Side-chain swaps in a minibinder against a DUF3168 domain-containing protein

The starting design is an 81-residue helical minibinder that lays its first two helices against a helix and neighbouring loops of its target, a DUF3168 domain-containing protein. All structures and binding effects described here are computed predictions, not measurements.

Target sequence: MTFTPVDVPQLIKDCLKNDLPPDFPELSVVLEFPADWTLGSDPVLVIADDGGTVWKASTTTAIRMTSWTSGRDRTYVHAAVARLLAGKIPGVAAIVPGSVSGVLESRDESTGGDLASVIVRARARTQ

Starting binder: SRADRLFRFLRHLLENAPPERRDQLAAFVRGVLRLLAPALEDLRATDSGDYDPEEYERLRRNIEVFEALLEQLRRDRRRRR

This is the structural model for those sequences.
Amino acid sequence: MTFTPVDVPQLIKDCLKNDLPPDFPELSVVLEFPADWTLGSDPVLVIADDGGTVWKASTTTAIRMTSWTSGRDRTYVHAAVARLLAGKIPGVAAIVPGSVSGVLESRDESTGGDLASVIVRARARTQ
Amino acid sequence: SRADRLFRFLRHLLENAPPERRDQLAAFVRGVLRLLAPALEDLRATDSGDYDPEEYERLRRNIEVFEALLEQLRRDRRRRR
Repeated sequence: MTFTPVDVPQLIKDCLKNDLPPDFPELSVVLEFPADWTLGSDPVLVIADDGGTVWKASTTTAIRMTSWTSGRDRTYVHAAVARLLAGKIPGVAAIVPGSVSGVLESRDESTGGDLASVIVRARARTQ
Repeated sequence: SRADRLFRFLRHLLENAPPERRDQLAAFVRGVLRLLAPALEDLRATDSGDYDPEEYERLRRNIEVFEALLEQLRRDRRRRR
């Protein structure tokens, strides 16, 4: 029997990429920030693990979702969190209750883009 | 508008969420609603150039309707007990 590691960021990206665009057709959901993004570009939502090695050894993964927009906008991170709380995420057992962080806003000096970032903790299925 | 689309999306999620997810989702959505009114005032105050008074009023009314929806869902949950 071969272990198949759970790629939680990929699973969340796939879920959001399927379910957000009908209402947010401008949004790209990605695992890596595109190098050619500039002010005026369409919004991007970047899904990443939060980098903690202790959490990678467990069934719980800290997932950071960061939107990049031209002008302050929390819409996409709010929509993303709401979708993850509302329904099944294929391959993910649950979002840990109470794990949704506050939204941290900042500006990226190199691009001039506005960032809104939120963390959730996702529990992988153990099968 | 983006705000109108967010409200439509959140409403759809709340109306269709399975019972075991409703409390957590509703709590999150209530937090979102608390942030939107100040964000609208910030937008208007900064003269963003994209401000539309009719869009602002639609969004304000959407917040009110949405708060009523959340209260109705709370009442519905109590009655099922």

On the binder's first helix, R2, R5 and R8 form salt bridges with target D73, E26 and D23, respectively. Binder F9 nestles among target L20, D23, F24, A79 and R83, flanked on its own helix by L6 and L13. From the second helix, L25 meets target A82 and A86, while F28 covers target H78, V81, A82, L85 and V100. Each mutant is built from the best binder so far, the template, and compared with it.

H12R+F28W+P53A scores level with the starting design, which stays the template. R12 adds a salt bridge to target D23, and W28 covers the same patch as the phenylalanine while hydrogen bonding to the backbone of target H78. Position 53 is off the interface. The added contacts bring no clear gain.

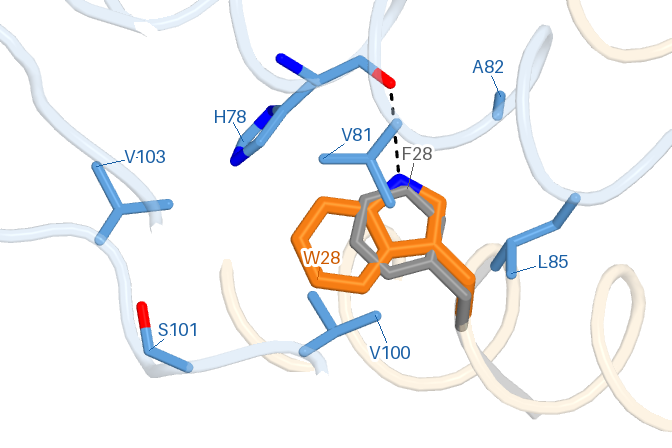
F28W beside target H78, V81, A82, L85 and V100, with the old side chain gray, the new one orange and target residues blue. Dashes in these pictures mark polar contacts in a single prediction; the discussion ignores those that don't recur across predictions.

With R5Y+L6T+L13F, the modelled interface deteriorates sharply. The binder sits differently: position 5 leaves target D23 and E26 for the V100 backbone, T6 moves to target L85, and F13 lands on target T75 and H78, where binder L6 used to rest. No single swap can be blamed for the rearrangement.

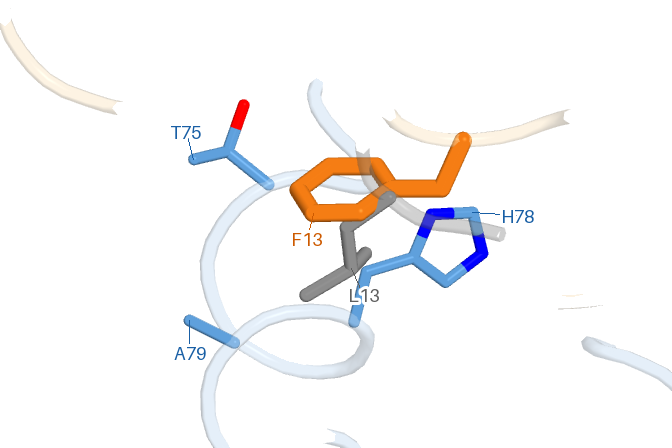
L13F near target T75, H78 and A79, with the old binder laid onto the new pose.

R21H+P38A+R58K comes out ahead in the prediction and becomes the template. H21 still lies against target A86 and G87, though without arginine's hydrogen bond to the backbone there, and positions 38 and 58 make no lasting contact. Binder P18 picks up target K88, while binder L13 loses target A86. These small shifts don't readily explain the gain.

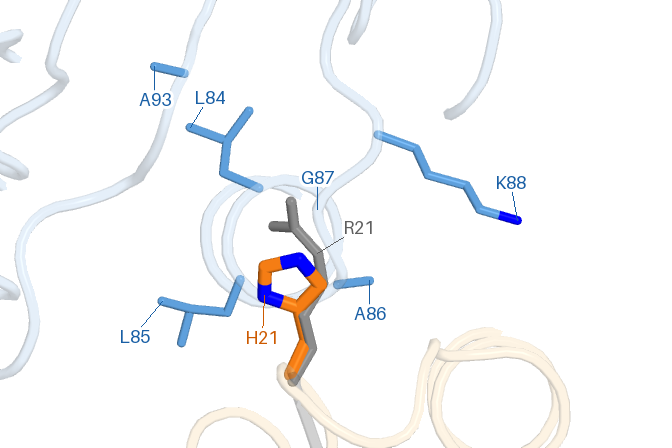
R21H beside target L85, A86, G87 and K88.

F9V+F28E+L35V scores far below the template, and the binder can no longer be placed reliably. Both phenylalanines covered broad, largely nonpolar patches, whereas L35 only grazed the target. Shrinking one ring to valine and replacing the other with a charge probably undermines the centre of the interface.

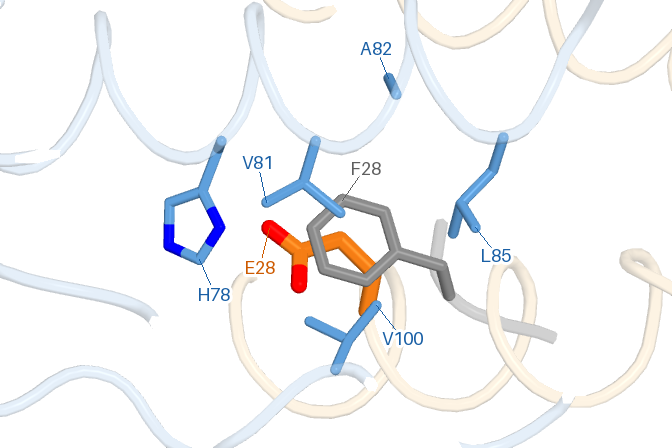
F28E with target H78, V81, A82, L85 and V100.

F28W+E55H+R81Q is predicted to be harmless but no help, so it is not kept. Tryptophan again retains the phenylalanine's partners and hydrogen bonds to the backbone of target H78, while positions 55 and 81 have no steady partner. The patch appears to have room for a larger ring.

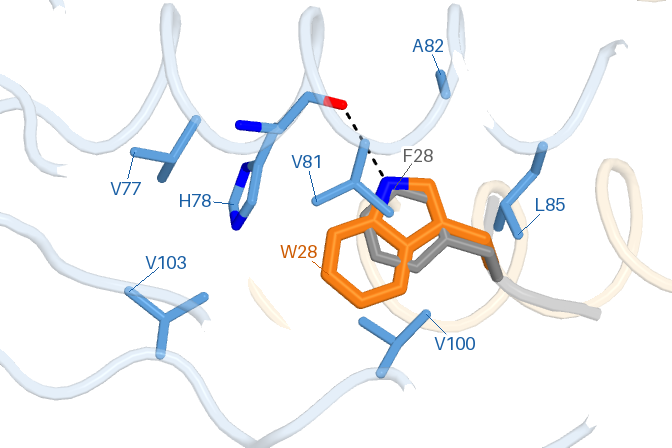
F28W among target H78, V81, A82, L85 and V100.

R5Y+L25Y+V32Y falls far behind in the prediction, with no dependable binding arrangement. Tyrosine cannot replace R5's salt bridge to target E26. L25 sat against target A82 and A86, and V32 against target H78, so bulky rings there may hold the helices apart.

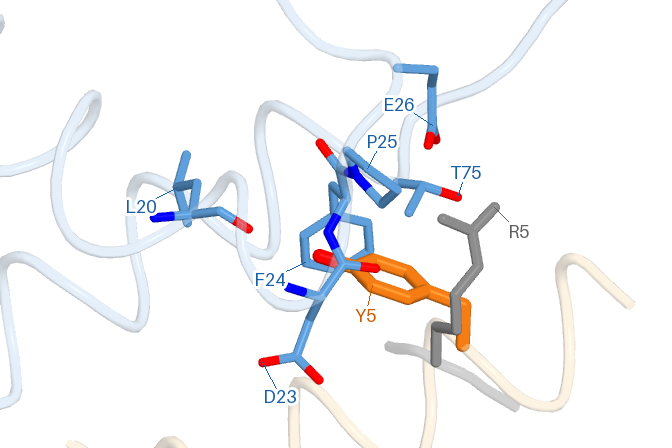
R5Y near target D23, F24 and E26, with the mutant laid onto the template's pose.

A45R+G49S+Y51E leaves the prediction essentially unchanged, and the template stands. None of these positions, in the second helix and the following loop, steadily touches the target before or after, which likely explains why even new charges are tolerated.

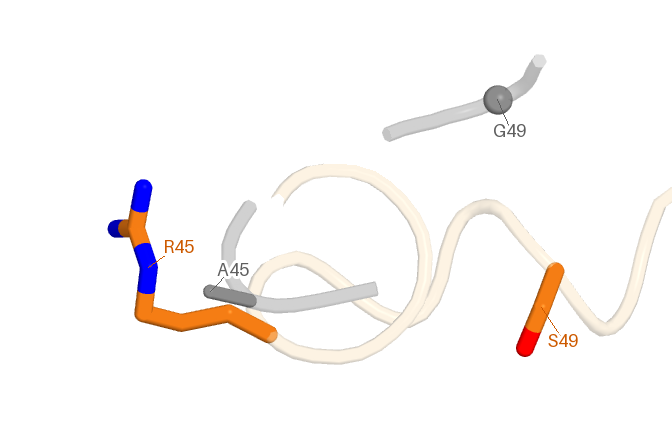
A45R and G49S, with no target residue close enough to draw.

R2F+L10R+F28M is predicted to be very harmful. F2 gives up arginine's salt bridge to target D73 and hydrogen bond to target Y76, and R10 finds no partner where leucine brushed target A82. M28 holds target H78, V81 and A82 but misses L85 and V100. The binder shifts, and its R5 abandons target E26 for D73, perhaps drawn to the vacated acid.

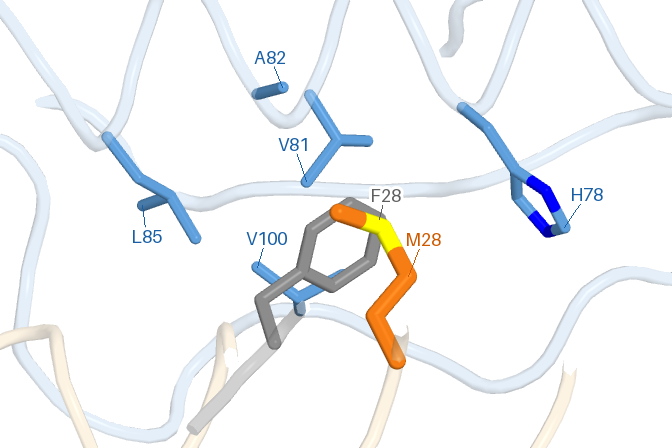
F28M beside target H78, V81, A82, L85 and V100.

The modelled interface deteriorates severely with F9N+Q24H+V32N, leaving the binder's position uncertain. Q24 had touched target L85, and V32 target H78. Asparagine is small and polar, so it is plausibly a poor substitute for F9 against target L20, F24 and A79, although the other swaps may contribute.

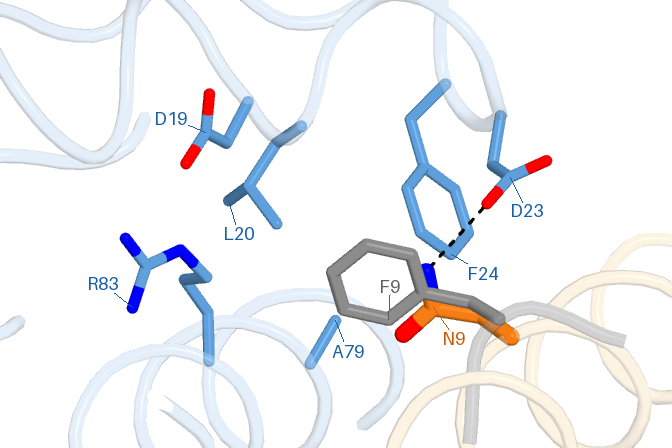
F9N with target L20, D23, F24, A79 and R83.

R2N+R5S+Q24Y scores below the template. N2 hydrogen bonds to target D73 and Y76, and S5 keeps the bond to the backbone of target D23, but neither can form a salt bridge. Y24 trades target L85 for P97. The result suggests that neutral hydrogen bonds don't fully replace positive charge along this acidic edge.

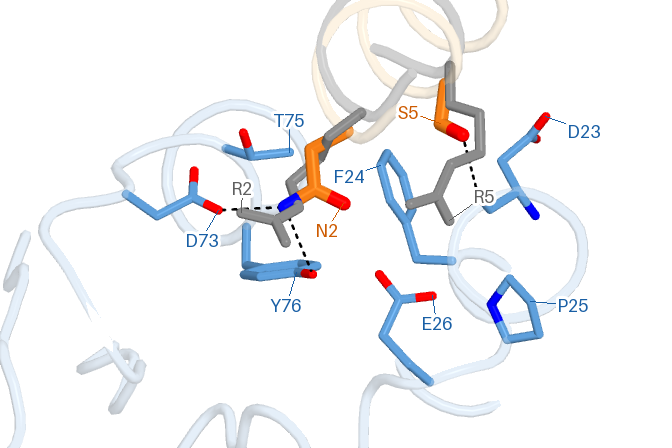
R2N and R5S near target D23, F24, E26, D73 and Y76.

R5D+L13R+L25F comes out far behind, and the prediction settles on no trustworthy placement. Charge repulsion is a reasonable suspect: aspartate replaces the partner of target E26, and arginine replaces a leucine lying against target R83. F25 may also crowd target A82 and A86.

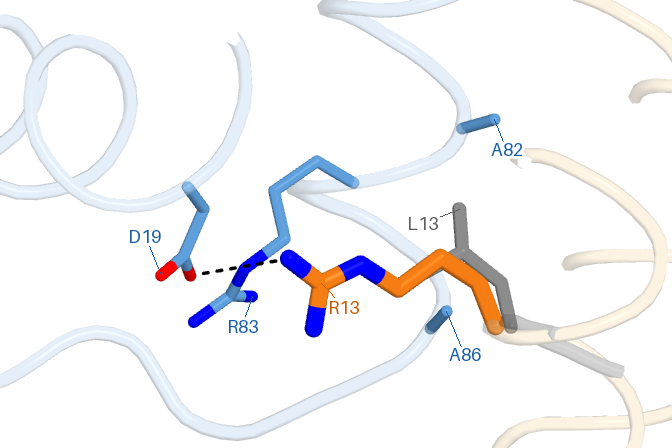
L13R with target D19, A82, R83 and A86.

F9M+L13K+P18R is predicted to be harmful. M9 keeps most of the ring's neighbours but loses target F24, and R18 drops proline's contact with target K88. K13 touches target A86 but brings its positive charge close to target R83, probably an unfavorable exchange for leucine's nonpolar fit.

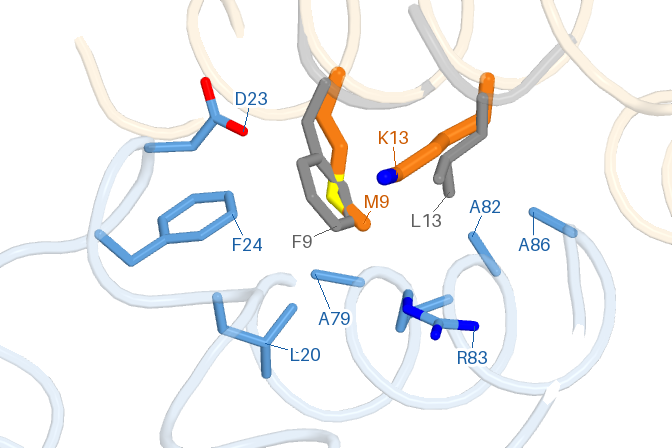
F9M and L13K near target L20, F24, R83 and A86.

With R5Y+F28V+V32I, the modelled interface deteriorates. Y5 leans on target D23 without the salt bridge to E26, and V28 reaches only target H78 and V81, apparently too short to span the patch. I32 meets target H78 as valine did. New contacts elsewhere, such as binder E20 with target P97, accompany the loss of binder L6's hold on target T75 and A79.

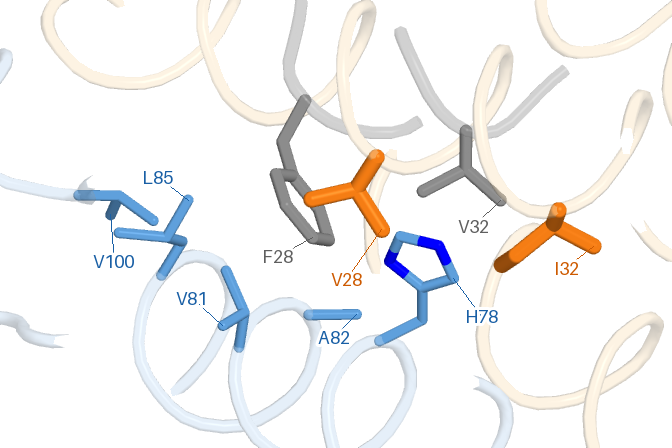
F28V and V32I beside target H78, V81, A82, L85 and V100.

L6F+L10M+L13F scores far below the template and yields no convincing docked structure. L6 had fitted against target T75 and A79, and L13 against target A82 and R83, with L10 at the margin. All the replacements are hydrophobic, so size or shape is the likelier problem.

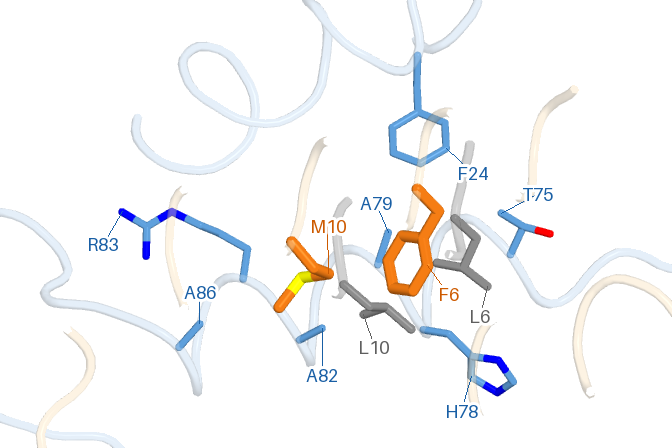
L6F and L10M with target T75, H78, A79 and A82.

With H12R+F28W+Y51E, the modelled interface improves, and this mutant becomes the template. R12 gains a salt bridge to target D23, W28 spans the phenylalanine's whole patch, and E51 stays off the interface. Binder L13, L36 and E55 gain target A86, R74 and R72, respectively, while binder F9 loses target R83 and binder P18 loses target K88. Each swap appeared earlier in a mutant that scored level, so the benefit may depend on the combination and the template carrying it.

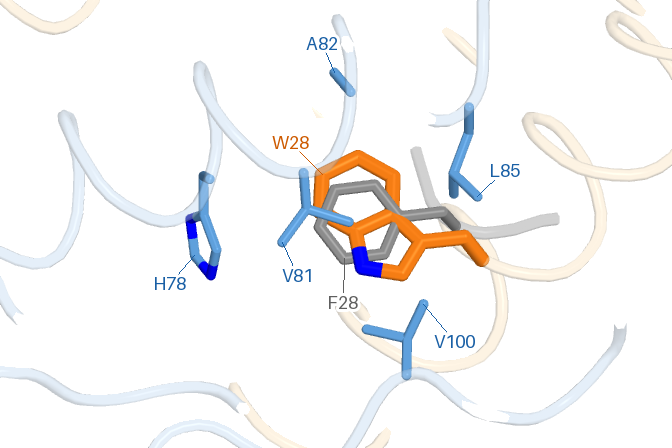
F28W against target H78, V81, A82, L85 and V100.

R12H+Q24D+W28F comes out behind the new template in the prediction. H12 loses the salt bridge to target D23, which binder R8 takes up. F28 covers the same residues as tryptophan, and D24, like glutamine, only skims target L85. Binder L36 and E55 let go of target R74 and R72. This fits a joint benefit from R12 and W28, though Q24D could also be responsible.

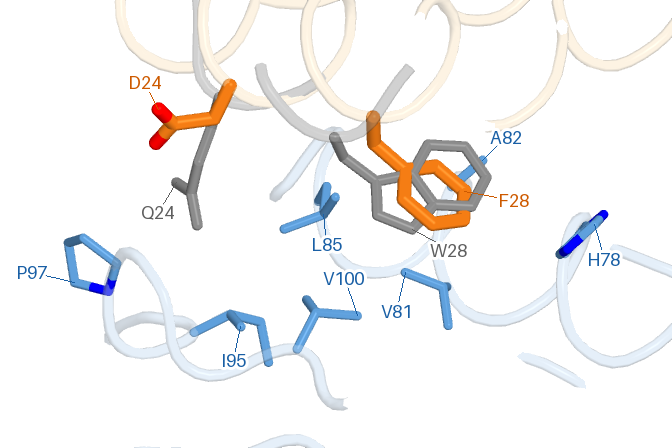
W28F and Q24D near target H78, L85, I95, P97 and V100.

The best design overall carries H12R+R21H+F28W+P38A+Y51E+R58K. It scores above the start and has a confidently predicted interface, which now includes the binder's third helix: E55 and K58 engage target R72, and F66 rests on target H78.

Best binder: SRADRLFRFLRRLLENAPPEHRDQLAAWVRGVLRLLAAALEDLRATDSGDEDPEEYEKLRRNIEVFEALLEQLRRDRRRRR

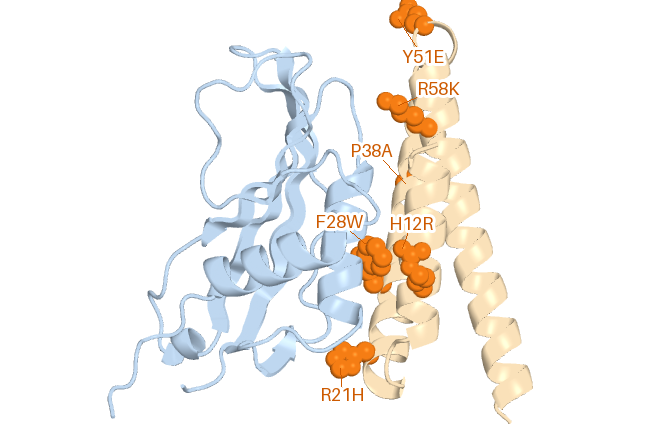
The whole final complex, with the target pale blue, the binder pale orange and side chains that differ from the start as orange spheres.

Against this target, the predictions favor an aromatic centre with a positively charged edge, though every preference is inferred from swaps made in groups. The centre is binder F9 against target L20, F24 and A79, and tryptophan or phenylalanine at binder position 28 across target H78, V81, A82, L85 and V100. Leucines at binder positions 6, 13 and 25 suit the alanine-rich face of the target helix. Arginines at binder positions 2 and 5 pair with target D73 and E26, and another at 12 can reach target D23. The predictions disfavor mutants that remove the charges at 2 and 5, put smaller or polar side chains at 9 or 28, replace those leucines with rings, or set a positive charge at 13 beside target R83.